User: The target is a PilZ domain-containing protein from Micrococcales: MEPYRVPFTFDRSRAPHFRLRNTGSEPVRGVTATLLGRGVMPAGPPRALQPGDQLELVVRGDDLARETTLVIRWLRPNGEEYLWRVAF

The starting design is a 90-residue minibinder: SNLSLEFEIDRDGNDLDVIFTIFDGDIVLIFDIPLVLVPGEHPEYWAFEVPVKNGVEIYVIVDRYANGRLRLFIQFIYKGVEYVVRAPIR

A model of the two together, with the target as the first chain:
Amino acid sequence: MEPYRVPFTFDRSRAPHFRLRNTGSEPVRGVTATLLGRGVMPAGPPRALQPGDQLELVVRGDDLARETTLVIRWLRPNGEEYLWRVAF
Amino acid sequence: SNLSLEFEIDRDGNDLDVIFTIFDGDIVLIFDIPLVLVPGEHPEYWAFEVPVKNGVEIYVIVDRYANGRLRLFIQFIYKGVEYVVRAPIR
């Protein structure tokens, strides 16, 4: 099977404001984020992101890079659902 | 990209043995990834970090459907590019 490139970049430069940008060539929908480990992030509704769109996540914690992982969930236009692990 | 992927997944109860193969032209990289699905360890899914081998970083997420079937997501970084793939589990 052909591999699918992760269609996001994750900008950590403005903590506690983190930005997820759709850098792929197709829209995605149902974009949601979940924390694993320590930290607090307000829940939000699933989002649709066109190519070039971004989503801001506010995540607070004492040592996110060490103690926390972000999991991103989305759907491709073909309906396939993906999970992706992102380090802080 | 000339990359292609193959999976072989064998399940015995809570033990998964994942054989993940990357084909990059003439290069063949094979990863044998044993996973243990510890019940109740995570509310939504299991997440695993695989030790780096042959310059490939691998992470695995195992998710459970409401009907009890499992699905597996493998993300890997190869030559500076990050990929994610879905693999069904029987």
């Amino acid at each position: 099977m052909e591999p699918y490139r992760v269609p996001f970049t994750f900008d950590r430069s403005r903590a506690p404001h983190f930005r997820l940008r759709n850098t792929g060539s197709e829209p995605v929908r149902g974009v949601t984020a979940t924390l694993l480990g320590r930290g607090v992030m307000p829940a939000g509704p699933p989002r649709a992101l066109q190519p070039g769109d971004q989503l801001e996540l506010v995540v607070r914690g004492d040592d996110l890079a060490r103690e926390t992982t972000l999991v991103i969930r989305w759907l491709r236009p073909n309906g396939e659902e993906y999970l992706w692990r992102v380090a802080f | 990209s000339n990359l292609s992927l193959e999976f072989e997944i064998d399940r015995d109860g809570n033990d998964l043995d994942v054989i993940f193969t990357i084909f990059d032209g003439d290069i063949v990289l094979i990863f044998d990834i044993p996973l243990v699905l510890v019940p109740g360890e995570h509310p939504e899914y299991w997440a695993f970090e695989v030790p780096v081998k042959n310059g490939v970083e691998i992470y695995v997420i195992v998710d459970r459907y409401a009907n009890g079937r499992l699905r597996l997501f493998i993300q890997f970084i190869y030559k500076g590019v990050e990929y994610v793939v879905r693999a069904p589990i029987r």

How does it sit on the target?

Reply: All structures and binding outcomes here are computed estimates, and none has been measured. The binder's seventh strand pairs with the target's N-terminal stretch through backbone hydrogen bonds to Tyr4 and Val6. Binder Tyr45, Ile61 and Phe73 cover a hydrophobic patch formed by target Leu36, Val71, Tyr82 and Leu83, bordered by the target's charged Arg73, Glu81 and Arg85.

User: What does Leu5Ala do in the binder's first strand?

Reply: Computed binding goes up, making this the best design so far. Alanine keeps the backbone hydrogen bond to target Met1 but gives up leucine's contact with target Pro3. Binder Phe76 now reaches Pro3 and binder Val85 reaches Met1, so the smaller side chain may let the target's terminus settle closer, although binder Val84 loses some packing.

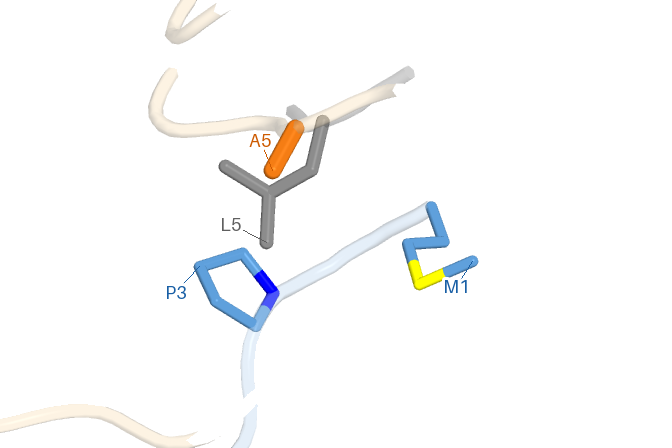
Leu5Ala is shown by target Met1 and Pro3, with the old side chain gray, the new one orange and target residues blue. Dashes in these pictures mark polar contacts in a single prediction; a bond that most other predictions lack is treated as absent in the text.

User: What about Asp63Lys, in the fifth strand?

Reply: This variant is predicted to bind more tightly, and the substitution is kept. Lysine still touches target Leu83 and forms a salt bridge with target Glu81, taking over from binder Arg71. Binder Tyr65 also gains a hydrogen bond to Glu81. These gains seem to outweigh placing a positive charge near target Arg73.

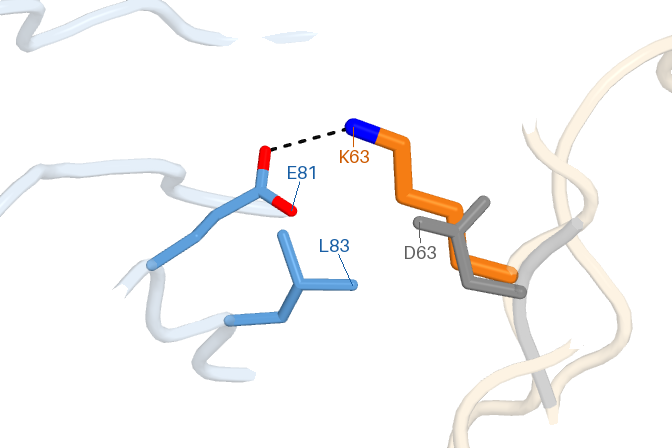
Asp63Lys is shown with target Glu81 and Leu83.

User: And Phe7Tyr with Glu82His?

Reply: The ranking hardly moves, so neither is kept. Either ring at position 7 touches target Met1. In the seventh strand, histidine keeps the backbone pairing with target Val6 but loses glutamate's hydrogen bond and packing with target Trp84. A new salt bridge between binder Arg86 and target Glu80 may compensate.

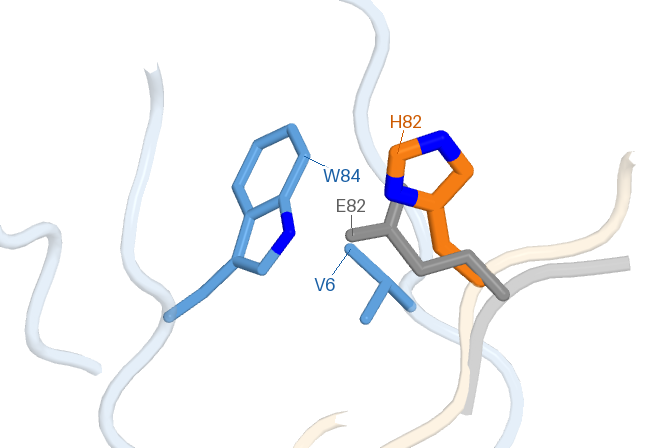
Glu82His appears beside target Val6 and Trp84.

User: How does Ile61Glu with Phe73Asn fare?

Reply: It is predicted to bind far more weakly and is dropped. Ile61 rests against target Val71, Leu83 and Arg85, whereas glutamate only grazes the last two. On the neighboring strand, Asn73 hydrogen-bonds to the backbone of target Leu83 but loses target Tyr82. Binder His42 and Tyr45 lose contacts too. Putting a charge on a hydrophobic patch is a plausible cause, though the substitutions are not separated.

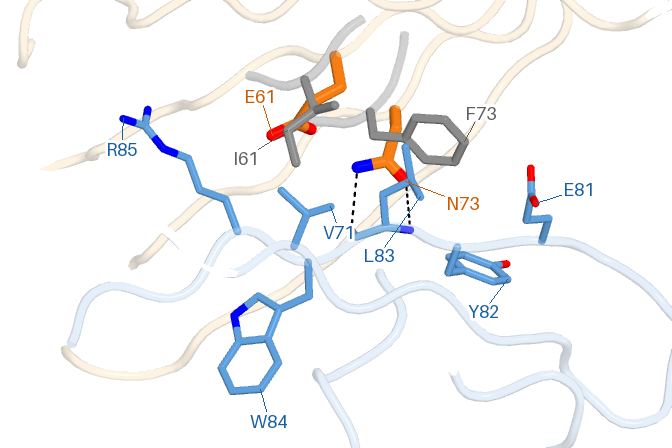
Ile61Glu and Phe73Asn are shown with target Val71, Tyr82, Leu83 and Arg85.

User: What about Ser4Thr with Phe73Ser?

Reply: Computed binding is about level, and the best design so far stands. Thr4 makes fuller contact with target Met1. Ser73, like asparagine, trades target Tyr82 for a hydrogen bond to the backbone of target Leu83. This suggests the ring is dispensable and points, without proof, to Glu61 in the previous variant.

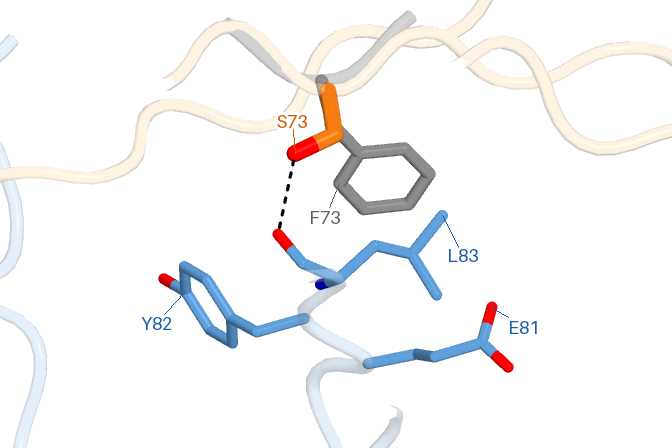
Phe73Ser is drawn with target Glu81, Tyr82 and Leu83.

User: What happens with Lys63Glu and Val84Leu?

Reply: The predicted effect is negative, so both are discarded. Glu63 forms a salt bridge with target Arg73 but sits near the like charge of target Glu81, which loses its hydrogen bond to binder Tyr65. Leu84 adds contacts with target Tyr4, Val6, Trp74 and Trp84. Disruption around Glu81 may outweigh that packing, but either substitution could be responsible.

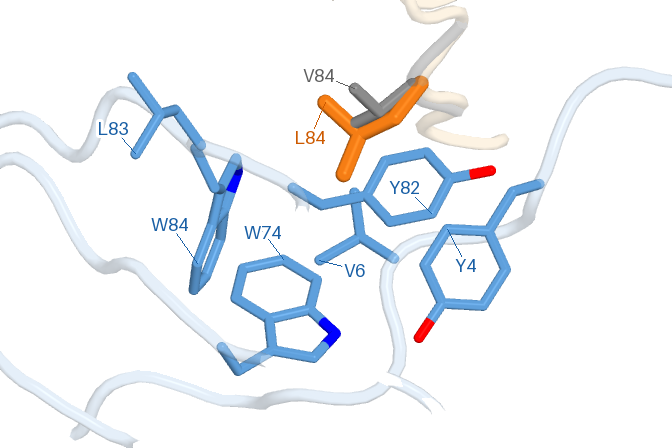
Val84Leu is shown among target Tyr4, Val6, Trp74, Tyr82 and Trp84.

User: And Glu41Thr with Gln75Tyr?

Reply: The variant ranks about the same and is not adopted. Loop position 41 has no lasting target contact either way. In the sixth strand, Tyr75 reaches target Val6 but loses glutamine's hydrogen bond to the backbone of target Arg85, while binder Glu82 lets go of target Trp84. Added packing may offset the lost hydrogen bonds.

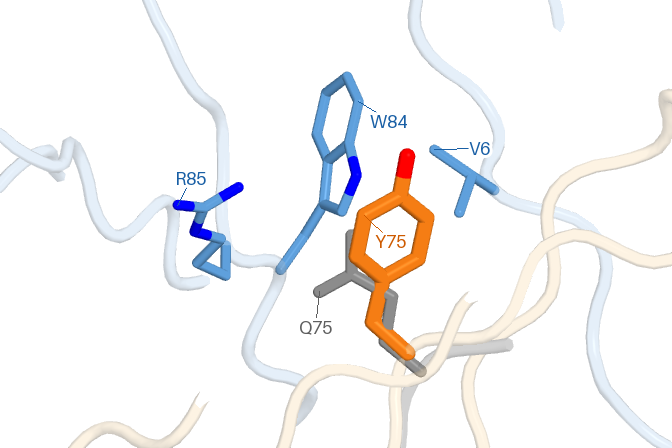
Gln75Tyr appears with target Val6, Trp84 and Arg85.

User: What about Phe7Ile with Gln75Asn?

Reply: This pair is predicted to bind better, and both carry forward. Ile7 keeps the contact with target Met1. The shorter amide of Asn75 hydrogen-bonds to the target backbone at Leu83 as well as Arg85. Binder Ile61 also reaches target Trp84, and binder Arg86 forms a salt bridge with target Glu80. The added backbone bond may help, but neither substitution is isolated.

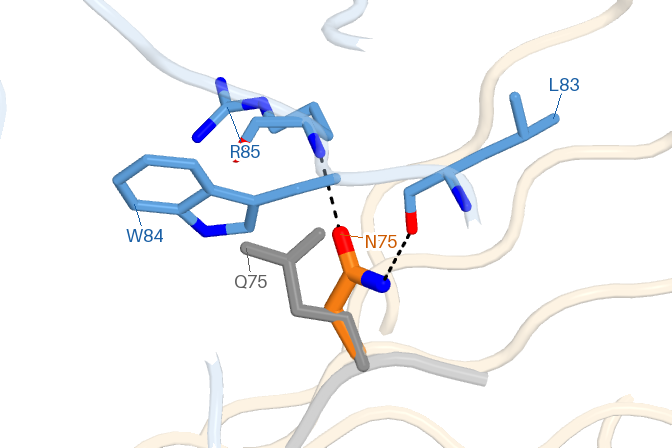
Gln75Asn is shown with target Leu83, Trp84 and Arg85.

User: What does Glu49Tyr do in the fourth strand?

Reply: The predicted effect is neutral, and Glu49 stays. Tyrosine forfeits the salt bridge to target Arg85, but binder Tyr59 gains a hydrogen bond to that arginine, perhaps making up for it.

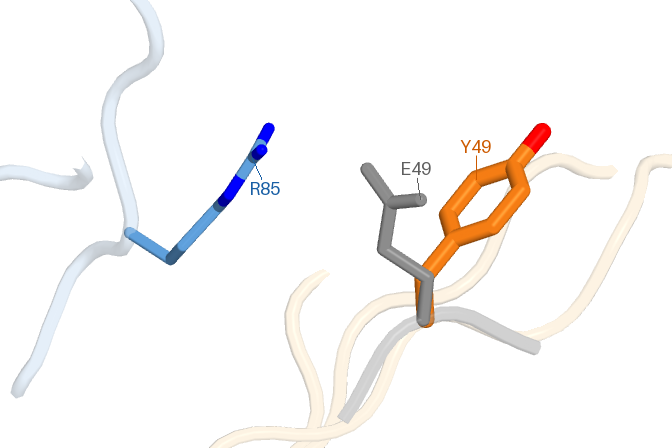
Glu49Tyr is drawn with target Arg85.

User: And Ala47Leu with Tyr59Leu?

Reply: Computed binding barely shifts, so neither is retained. Leu47 lies against target Leu36, which alanine only brushes, and Leu59 preserves the contact with target Arg85. Extra hydrophobic contact here brings no evident benefit in this pairing.

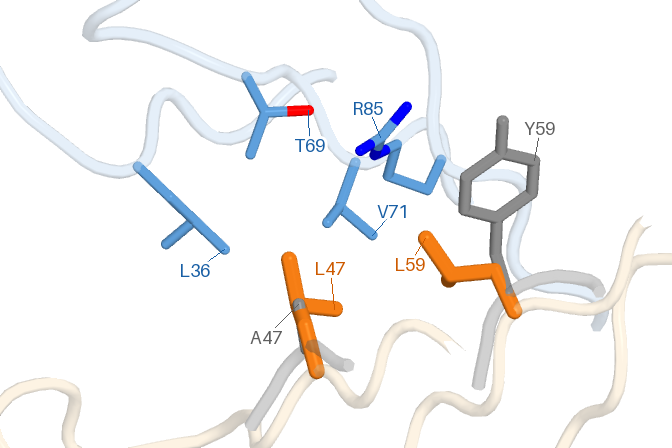
Ala47Leu and Tyr59Leu appear with target Leu36, Thr69, Val71 and Arg85.

User: How does Glu82Val fare?

Reply: It ranks level with the best design so far, which stays unchanged. Valine loses the hydrogen bond to target Trp84 but still touches it and keeps the backbone pairing with target Val6. As with histidine, the backbone seems to matter more than the side chain.

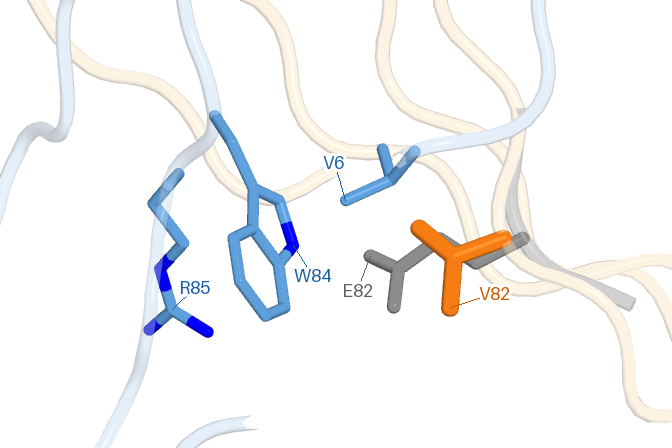
Glu82Val is shown by target Val6, Trp84 and Arg85.

User: What about Lys63Arg?

Reply: Predicted binding is much the same, and lysine remains. Arginine preserves the salt bridge to target Glu81 and the contact with target Leu83, consistent with either positive side chain serving here.

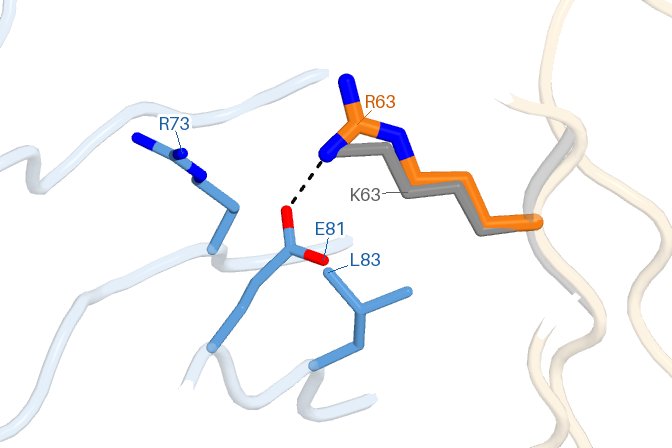
Lys63Arg is drawn with target Arg73, Glu81 and Leu83.

User: And Leu72Met, in the sixth strand?

Reply: There is no clear predicted change, so it is left out. Neither side chain makes sustained contact with the target, though binder Ile7 loses touch with target Met1.

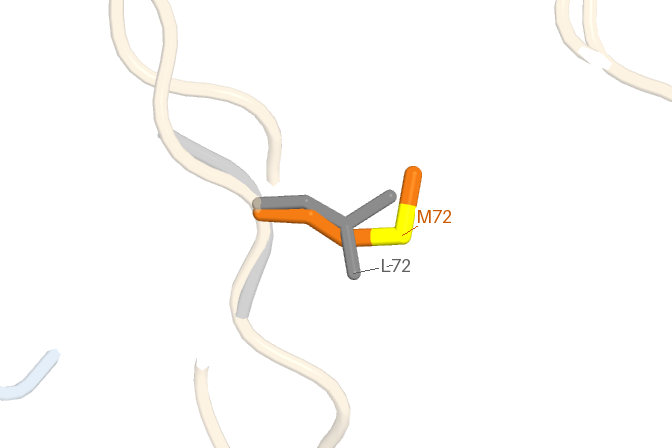
Leu72Met is shown with no target residue close enough to draw.

User: What does Val81Ile do in the seventh strand?

Reply: Computed binding holds steady, and valine stays. Both side chains lean on target Arg5, and the extra carbon finds no new partner.

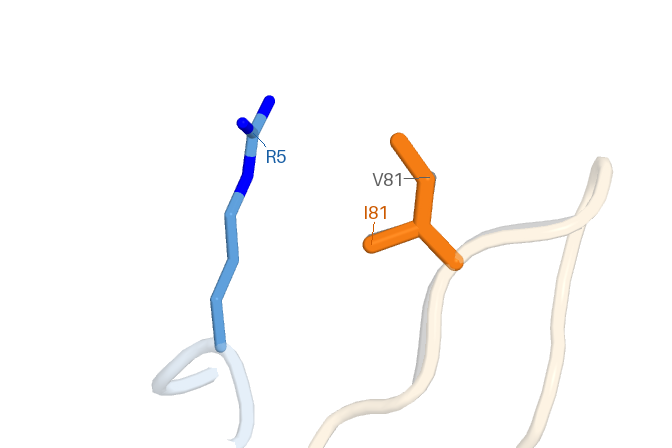
Val81Ile appears beside target Arg5.

User: How about Lys53Glu with Ala87Glu?

Reply: The ranking is similar, and neither is taken up. Loop position 53 has no persistent target contact before or after, and Glu87 only skims target Met1. These charges probably lie too far out to matter.

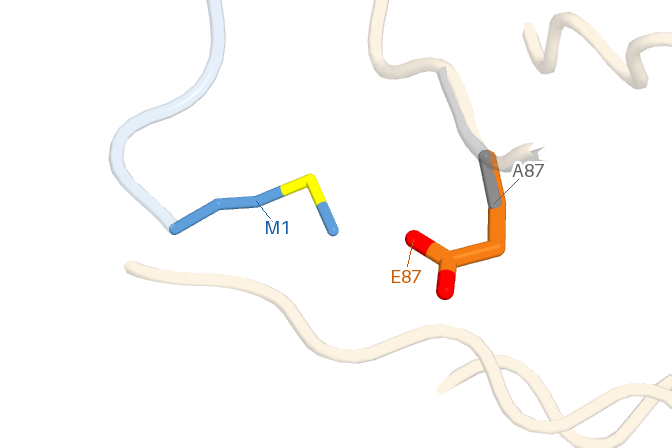
Ala87Glu is shown with target Met1.

User: And Phe73Tyr with Phe76Val?

Reply: The variant is predicted to bind about equally well, so both phenylalanines stay. Tyr73 keeps the ring's contacts and adds a hydrogen bond to target Glu81, while the smaller Val76 no longer reaches target Pro3. The gain and loss may cancel.

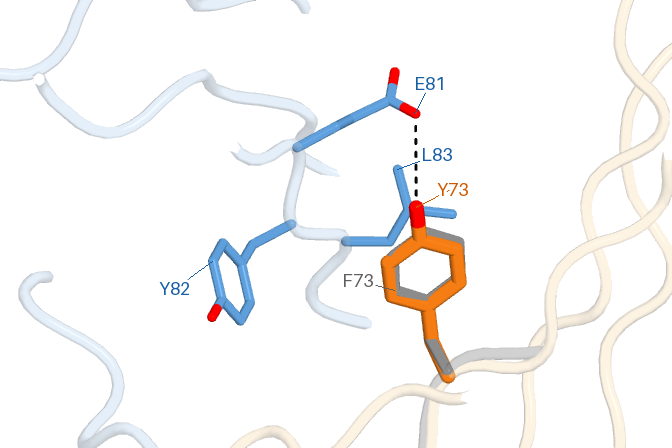
Phe73Tyr is drawn with target Glu81, Tyr82 and Leu83.

User: Which design is best overall?

Reply: The design carrying Leu5Ala, Phe7Ile, Asp63Lys and Gln75Asn, which ranks far higher than the start: SNLSAEIEIDRDGNDLDVIFTIFDGDIVLIFDIPLVLVPGEHPEYWAFEVPVKNGVEIYVIVKRYANGRLRLFINFIYKGVEYVVRAPIR

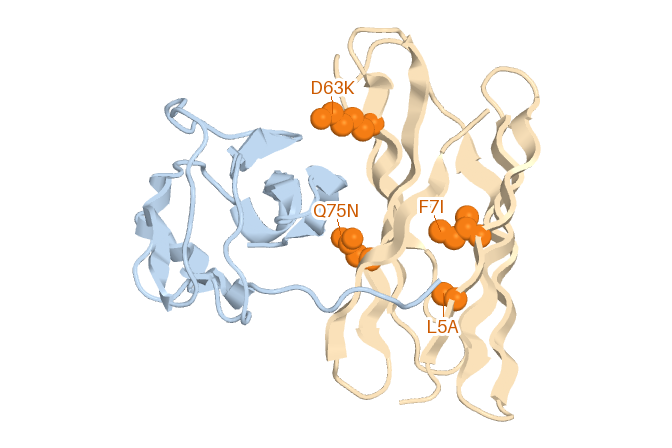
The final complex shows the target in pale blue and the binder in pale orange, with side chains that differ from the start as orange spheres.

User: What does this target want from a binder?

Reply: The predictions favor backbone pairing from binder positions 5, 82 and 84 to the target's N-terminal stretch, with alanine preferred to leucine at 5. They also favor hydrophobic cover from binder Tyr45 and Ile61 over target Val71 and Leu83, a positive side chain at 63 facing target Glu81, and probably a short amide at 75 to meet the target's backbone.

Binder positions 49, 73 and 82 appear more forgiving, and extra bulk at 47 or 81 shows no benefit. The predictions argue against acidic residues at 61 and 63, above all a charge at 61 combined with a polar replacement for the ring at 73.